# Fitting a nanobody to a nucleotidyltransferase surface

How does a binder cover greasy side chains while still satisfying the polar groups between them? That is the problem at this site on a bacterial nucleotidyltransferase domain-containing protein, where aromatic rings and prolines lie among acids and exposed backbone. Every structure and every change in binding here is a computed prediction, unconfirmed by measurement.

Target sequence: MVESCATKTRTARRWPLIGRRLPPDVSAALKDLKGALSRLYGERLRGVYLYGSYARGDYTADSDVDVLIVLEGPVRPGEEIGRYNDIVSDICLKYDLLISTLPVAEETFQKGPRSFFEPVRREAVLL

Starting nanobody: EVQLVESGGGLVQAGGSLRLSCVASGITYGLLGMAWYRQPPGNERDWVATILNTYIDYADSVKGRFTVSRDNAKNTLYLQMNSLEPEDTATYYCWDVNDEIWGQGTLVTVSS

A model of the two together, with the target as the first chain:
């Protein structure tokens, strides 16, 4: 019977369920990234979020995989990128992907100017 | 010390175009996350657009008319505004997510 299919088609204007529609290589890359970041940061890692076209399901072959890295405490982007850049580069090479990262302080993610992160929060997938 | 300076505002007739610039000084790693906001006279600041690395999103009221771009070599964020309407009259501000700072603003006035 087609009851659940009808419900899904009625929600065609909703964003796709994220994670279930990712290409296997992207899904594997994100799993590796989350694991490596967890080992690098421990409890300072407050979240790793997929956002952008891969989260929405409207990516193309040229799309970057957009990842937000939420960290406890102050964040100096150059220092944090320097700490994890080799991890990201290795994963990009392994899976032939472009992963774009943004490290941000947890406080800024929660308390930044109205609407700055709201579209991201709506579509983002916690990894 | 990070500073943001907006420029490019002015008086323009409805239907016209302007390009705003936001020059960041003191940023050493590039413009990772930035936004444009605007404050119409007598009102609160409204969100216009966000750029996070390659992610870009716009407020519904400006989609298709405004375009955000970035030149990291110049540490400059741009807002191309086309098909301007009187309702776009506002002081436009840029904001940086990592330093959590605002620029001084640049006034755009759109006349009928």
């Amino acid at each position: 019977m087609v009851e659940s299919c009808a419900t899904k088609t009625r929600t065609a204007r909703r964003w796709p369920l994220i994670g279930r529609r990712l290409p296997p290589d992207v899904s594997a890359a994100l799993k590796d990234l989350k694991g490596a970041l967890s080992r690098l940061y421990g409890e300072r890692l407050r979240g790793v979020y997929l956002y952008g076209s891969y989260a929405r399901g409207d990516y193309t072959a040229d799309s970057d995989v957009d990842v937000l890295i939420v960290l406890e405490g102050p964040v100096r982007p150059g220092e944090e990128i320097g700490r994890y850049n080799d991890i990201v580069s290795d994963i990009c090479l392994k899976y032939d992907l472009l992963i774009s990262t943004l490290p941000v302080a947890e406080e800024t993610f929660q308390k930044g100017p109205r609407s700055f992160f709201e579209p991201v929060r709506r579509e983002a997938v916690l990894l | 010390e990070v500073q943001l300076v907006e420029s490019g505002g002015g008086l323009v007739q409805a239907g016209g175009s302007l390009r705003l610039s936001c020059v960041a000084s003191g940023i050493t790693y590039g413009l990772l996350g930035m936004a444009w906001y605007r404050q119409p006279p007598g009102n609160e600041r409204d969100w216009v657009a966000t750029i996070l690395n390659t992610y870009i999103d716009y407020a519904d009221s400006v989609k298709g008319r405004f375009t955000v771009s970035r030149d990291n070599a110049k540490n400059t964020l741009y807002l191309q505004m086309n098909s301007l309407e009187p309702e776009d009259t506002a002081t436009y501000y840029c904001w940086d997510v990592n330093d959590e700072i605002w620029g001084q603003g640049t006034l755009v006035t759109v006349s009928s």

Numbering runs sequentially along each chain, without an antibody scheme. Each step edits the nanobody and compares it with the reference, the best design so far.

## Threonine 54 to serine

Q: What would you expect threonine 54 to serine, in CDR2, to do to binding?

A: Strengthen it, the prediction says. Serine drops a methyl but keeps the hydroxyl, still touching target Asp64 and hydrogen bonding to target Asp66. These unchanged contacts leave the gain unexplained. Ser54 enters the reference.

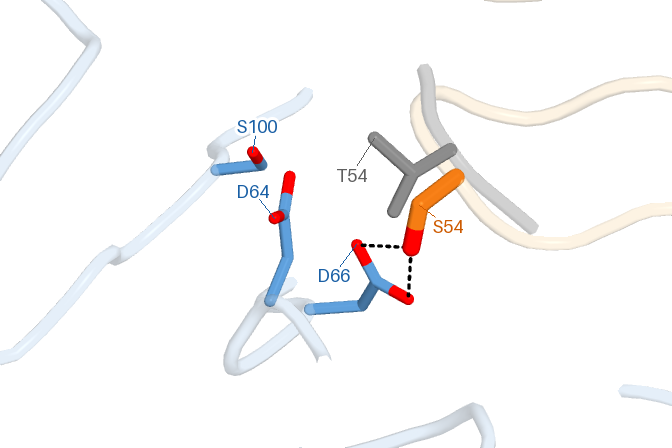
Threonine 54 to serine by target Asp64, Asp66 and Ser100, with the old side chain gray, the new one orange and the target blue. Throughout, dashed lines are the polar contacts of just the one model drawn; the description keeps to bonds found in a majority of the models.

## Tyrosine 29 to phenylalanine

Q: Does tyrosine 29 to phenylalanine, in CDR1, make the nanobody bind better?

A: No, it is predicted to bind worse. Without its hydroxyl, the ring shifts from target Pro77 to Gly78 and Ile81, apparently a poorer seat. Tyr29 stays.

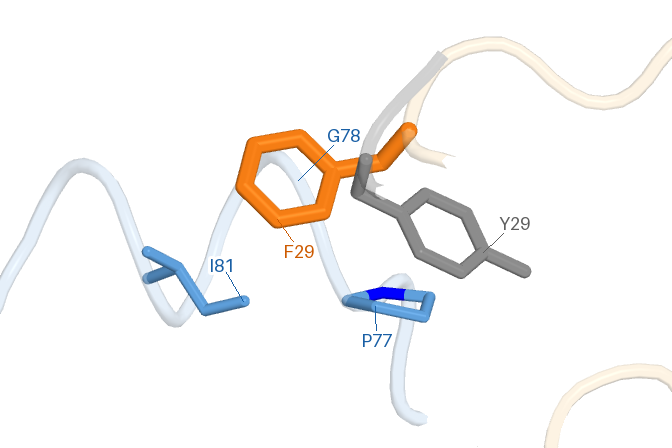
Tyrosine 29 to phenylalanine, with target Pro77, Gly78 and Ile81.

## Tyrosine 29 to lysine

Q: How does tyrosine 29 to lysine compare with the reference?

A: Its predicted affinity falls short. Tyrosine rests against target Pro77, whereas lysine only grazes it, probably bringing a charge with little to offset it. Tyr29 stays.

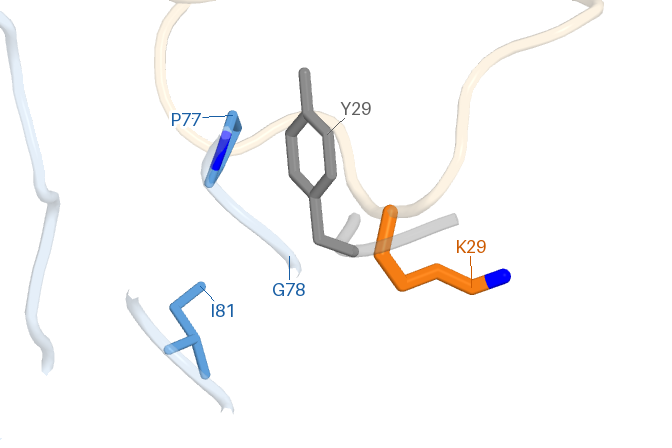
Tyrosine 29 to lysine, with target Pro77, Gly78 and Ile81.

## Threonine 50 to tyrosine

Q: Does threonine 50 to tyrosine, in CDR2, compromise binding?

A: Yes, severely in the prediction. Threonine sits against target Phe116, and tyrosine reaches Pro119 as well. But binder Tyr55 loses target Val120, and binder Trp102 loses target Pro113, suggesting that the ring props the surfaces apart. Thr50 stays.

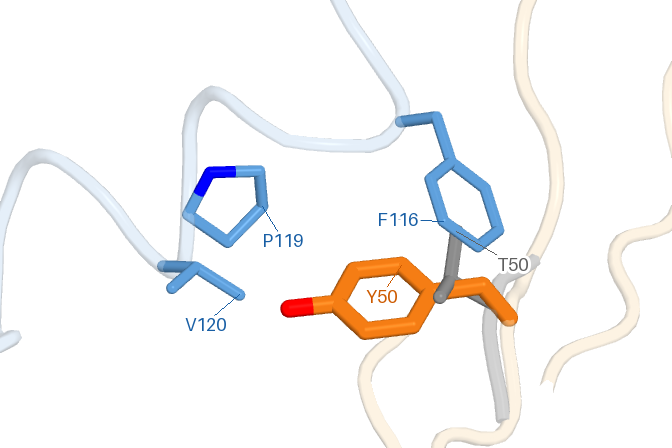
Threonine 50 to tyrosine, with target Phe116, Pro119 and Val120.

## Aspartate 57 to alanine

Q: What should aspartate 57 to alanine, in CDR2, do to binding?

A: It is predicted to strengthen it. Aspartate hardly reaches target Pro119, while alanine settles against it, and binder Tyr37 and Thr50 gain hydrogen bonds to target backbone. A methyl plausibly suits the nonpolar proline better than a water-loving carboxylate. Ala57 is carried forward.

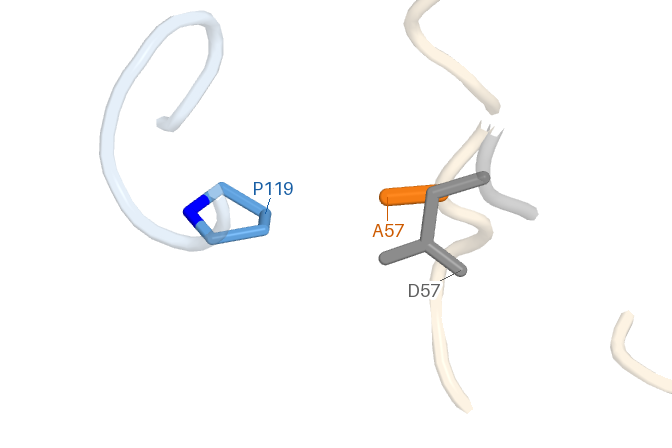
Aspartate 57 to alanine, with target Pro119.

## Tyrosine 55 to tryptophan

Q: Does tyrosine 55 to tryptophan, in CDR2, improve binding?

A: Yes, predicted binding goes up. Both rings touch target Tyr51, Pro119 and Val120. Tryptophan trades hydrogen bonds to the backbone of the latter two for one to target Glu123. Its broad ring and NH donor seem to suit this greasy patch edged by an acid, although binder Ser54 loses its bond to target Asp66. Trp55 joins the reference.

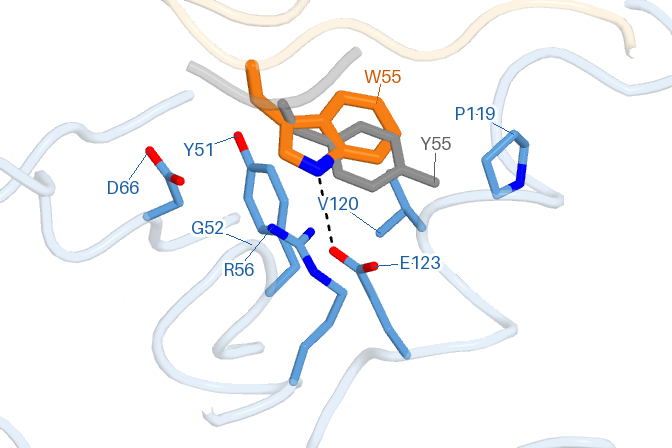
Tyrosine 55 to tryptophan, with target residues including Tyr51, Pro119, Val120 and Glu123.

## Glutamate 100 to glycine

Q: Where does glutamate 100 to glycine, in CDR3, stand against the reference?

A: It matches the reference closely in predicted affinity. Glutamate touches and hydrogen bonds to target Thr108, while glycine makes no lasting contact. That bond may be worth little more than the bonds to water it replaces. Glu100 stays.

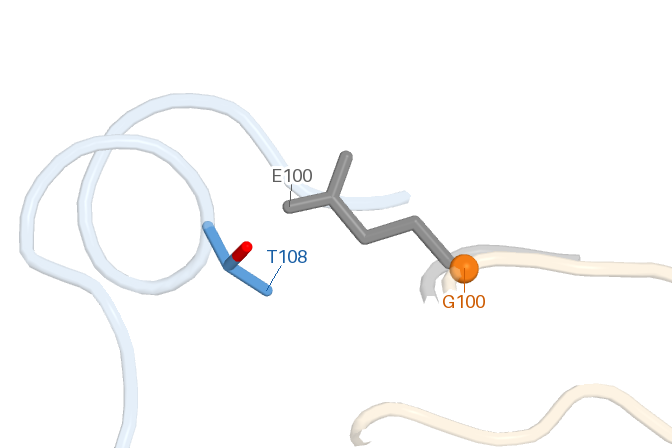
Glutamate 100 to glycine, with target Thr108.

## Valine 97 to tyrosine

Q: Does valine 97 to tyrosine, in CDR3, harm binding?

A: Yes, the predicted loss is large. Tyrosine keeps valine's contacts with target Val104, Phe116 and Phe117, adding Pro77, Leu102 and a hydrogen bond to the Pro103 backbone. Yet binder Tyr37 and Arg45 lose contacts along the target's Pro113 to Phe116 stretch. The extra bulk probably disturbs the wider fit. Val97 stays.

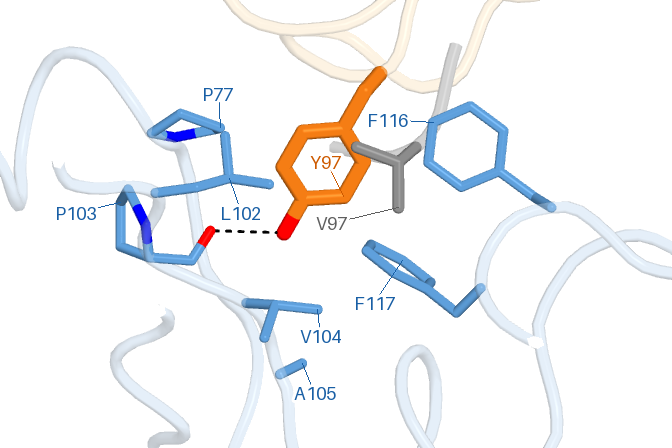
Valine 97 to tyrosine, with target residues including Pro103, Val104, Phe116 and Phe117.

## Threonine 50 to isoleucine

Q: What would you expect from threonine 50 to isoleucine?

A: Much weaker predicted binding. In this reference, threonine both touches target Phe116 and hydrogen bonds to its backbone. Isoleucine adds contact with target Pro119 but cannot make that bond, and binder Ala57 and Tyr37 lose contacts. Even modest extra bulk seems unwelcome. Thr50 stays.

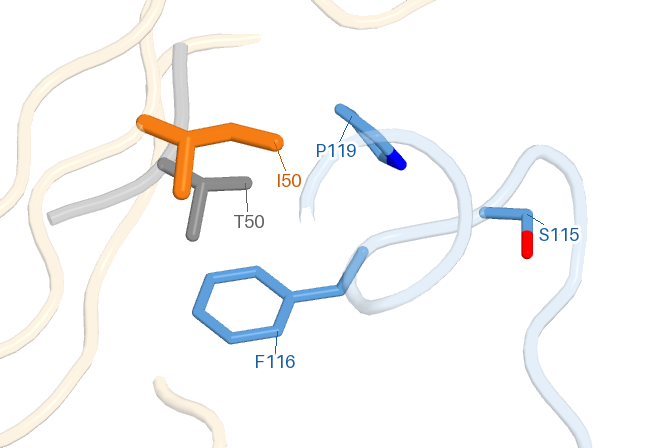
Threonine 50 to isoleucine, with target Ser115, Phe116 and Pro119.

## Asparagine 98 to histidine

Q: Does asparagine 98 to histidine, in CDR3, give tighter binding?

A: Yes, in the model it does. Histidine keeps asparagine's contact with target Pro77 and its hydrogen bond to the Pro103 backbone, and also reaches target Leu102. A flat, polar ring likely adds packing without sacrificing the bond. His98 is carried forward.

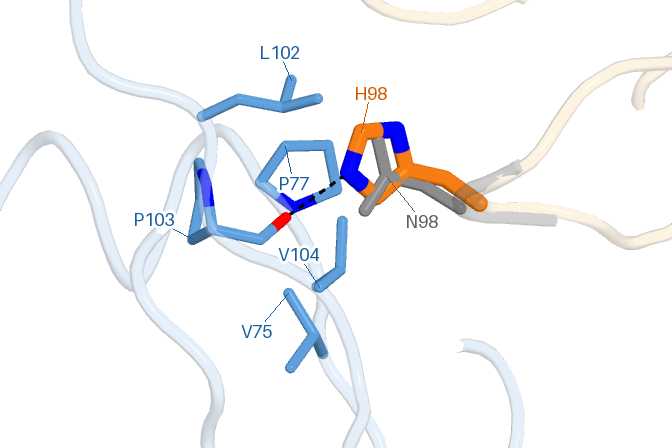
Asparagine 98 to histidine, with target residues including Pro77, Leu102 and Pro103.

## Tyrosine 29 to leucine

Q: How does tyrosine 29 to leucine measure up to the reference?

A: The two are about level in predicted affinity. Tyrosine now lies against target Gly78, and leucine touches both Gly78 and Pro77, so an aromatic ring appears dispensable. Tyr29 stays.

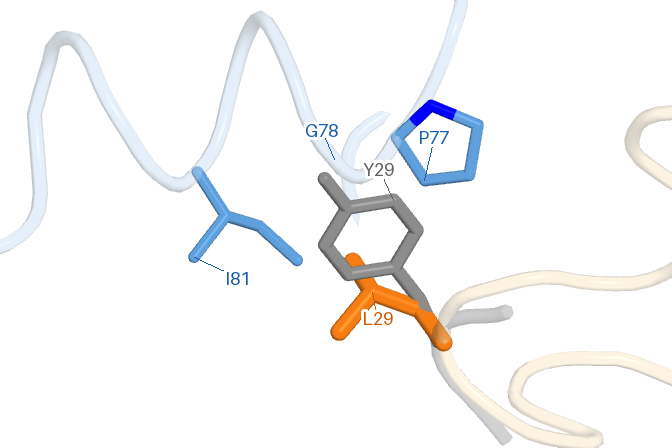
Tyrosine 29 to leucine, with target Pro77, Gly78 and Ile81.

## Histidine 98 to lysine

Q: Does histidine 98 to lysine compromise binding?

A: Yes, predicted binding drops sharply. Lysine keeps target Pro77 but loses Leu102 and the bond to the Pro103 backbone. A flexible, charged chain probably cannot stand in for a compact donor, and a new salt bridge from binder Glu44 to target Arg114 does not rescue it. His98 stays.

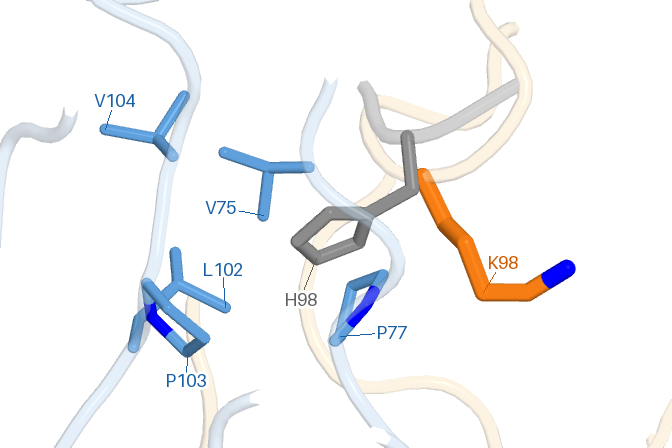
Histidine 98 to lysine, with target residues including Pro77, Leu102 and Pro103.

## Glutamate 100 to aspartate

Q: What might glutamate 100 to aspartate do to binding?

A: Weaken it, according to the prediction. The shorter acid loses hold of target Thr108. Glycine loses that contact without penalty, so the cost may come from keeping a charge that has no partner. Glu100 stays.

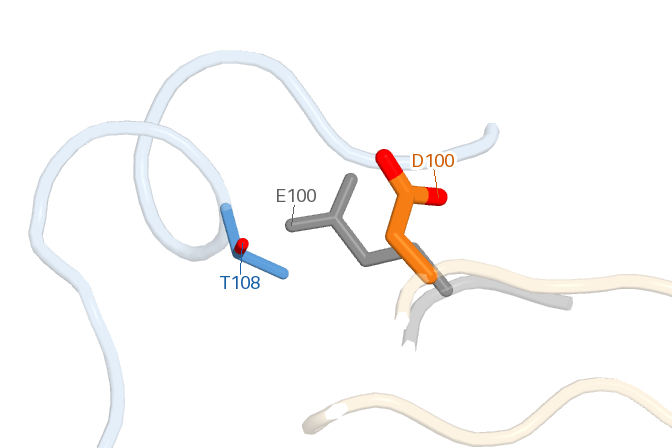
Glutamate 100 to aspartate, with target Thr108.

## Tyrosine 29 to asparagine

Q: Does tyrosine 29 to asparagine help the nanobody bind?

A: No, predicted binding stays about the same. Contact moves from target Gly78 to Pro77. The contacts do not readily explain why asparagine and leucine are tolerated here while phenylalanine is not. Tyr29 stays.

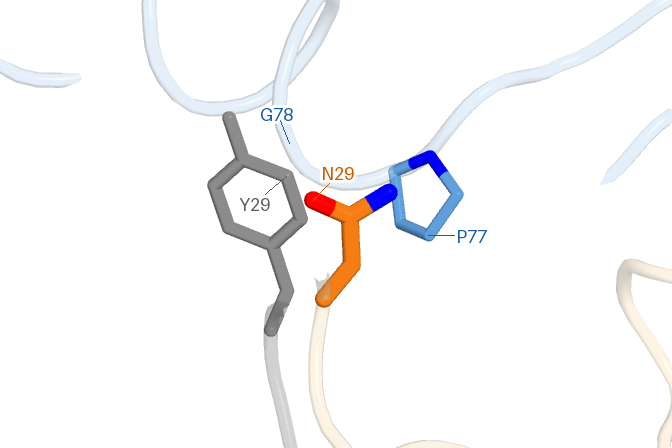
Tyrosine 29 to asparagine, with target Pro77 and Gly78.

## Threonine 50 to tyrosine, on the updated reference

Q: With Ala57, Trp55 and His98 in the binder, how does threonine 50 to tyrosine compare?

A: It falls far short in predicted affinity. The ring again touches target Phe116 and Pro119, but forfeits threonine's bond to the Phe116 backbone. Binder Leu32, Trp47 and Asn53 each lose a contact, again suggesting crowding. Thr50 stays.

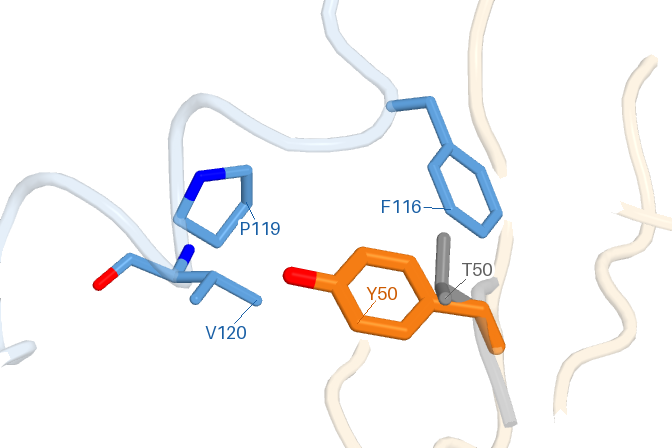
Threonine 50 to tyrosine, with target Phe116, Pro119 and Val120.

## Valine 97 to tyrosine, on the updated reference

Q: With His98 next door, does valine 97 to tyrosine hurt binding?

A: Yes, heavily in the prediction. Valine touches target Phe116 and Phe117, whereas tyrosine gives up Phe117 and spreads to Pro77, Leu102 and Val104. It bonds to the target's Pro103 backbone while binder His98 loses that bond, so the neighbors seem to compete. Val97 stays.

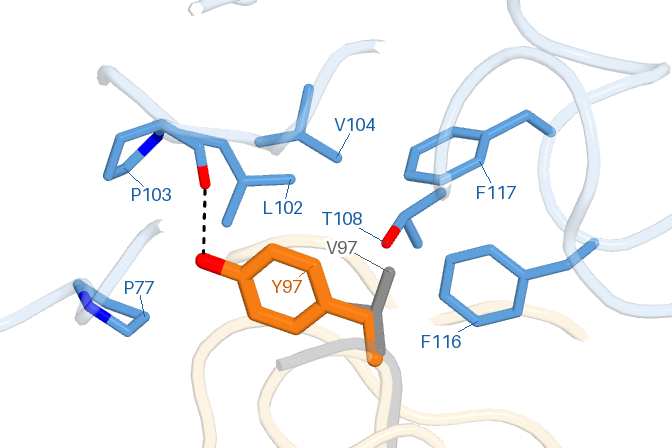
Valine 97 to tyrosine, with target residues including Pro77, Pro103, Phe116 and Phe117.

## Tryptophan 55 to arginine

Q: What effect would you expect from tryptophan 55 to arginine?

A: Weaker binding is predicted. Arginine keeps target Tyr51 and Pro119 and forms a salt bridge with Glu123, but it loses Val120 and comes close to target Arg56. Repulsion and reduced nonpolar cover probably outweigh the bridge. Trp55 stays.

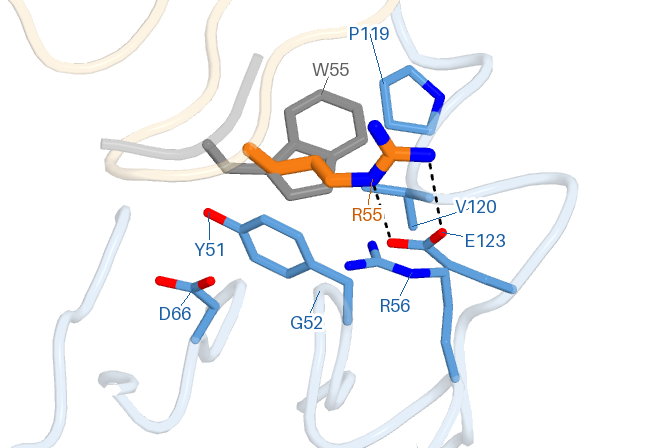
Tryptophan 55 to arginine, with target residues including Arg56, Val120 and Glu123.

## Tryptophan 95 to lysine

Q: Does tryptophan 95 to lysine, in CDR3, improve binding?

A: No, modelled binding is worse. Tryptophan spans target Pro113 and Phe116, while lysine touches only Phe116, and binder Tyr37 also slips off Pro113. A narrow, charged chain is likely a poor cover for two nonpolar rings. Trp95 stays.

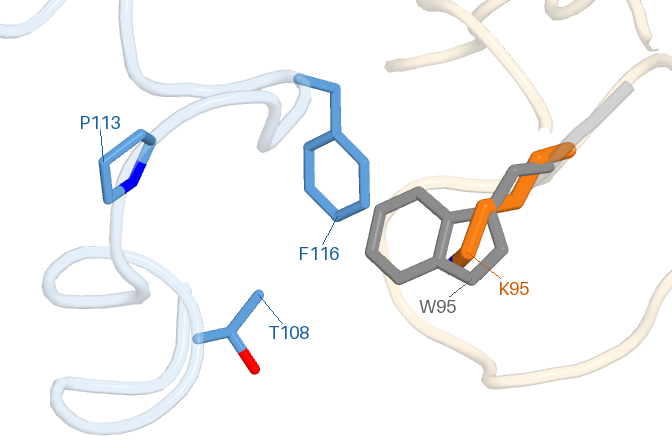
Tryptophan 95 to lysine, with target Thr108, Pro113 and Phe116.

## The resulting design

The best design carries four edits: threonine 54 to serine, tyrosine 55 to tryptophan, aspartate 57 to alanine and asparagine 98 to histidine. It is predicted to bind far better than the starting nanobody, and its interface is modelled with confidence.

Final nanobody: EVQLVESGGGLVQAGGSLRLSCVASGITYGLLGMAWYRQPPGNERDWVATILNSWIAYADSVKGRFTVSRDNAKNTLYLQMNSLEPEDTATYYCWDVHDEIWGQGTLVTVSS

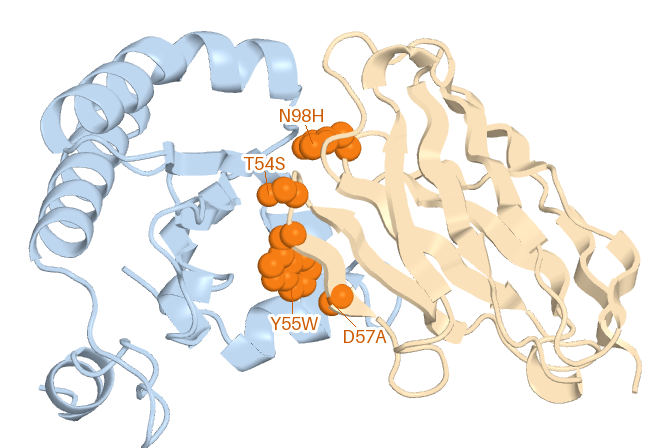
The whole final complex, with the target pale blue, the binder pale orange and the side chains that differ from the start as orange spheres.

## What this target wants

The interface centers on the target's Pro113 to Val120 stretch, especially Phe116. There the predictions favor a small hydroxyl-bearing threonine at binder position 50, a compact valine at 97 and a broad tryptophan at 95. Binder framework residues Tyr37, Trp47 and Trp102 also cover this stretch, though no step edits them.

On the flanks, the predictions favor rings that both pack and donate a hydrogen bond: tryptophan at binder position 55, toward target Glu123, and histidine at 98, toward the target's Pro103 backbone. They prefer alanine to aspartate at 57, and serine to threonine at 54 for reasons that remain unclear. Binder positions 29 and 100 accept some substitutions, but none of those tried brings a gain.

The predictions argue against extra bulk at binder positions 50 and 97, even when it adds contacts, and against lysine at 29, 95 or 98, arginine at 55 and aspartate at 100. They favor side chains that fit their own patch without displacing their neighbors.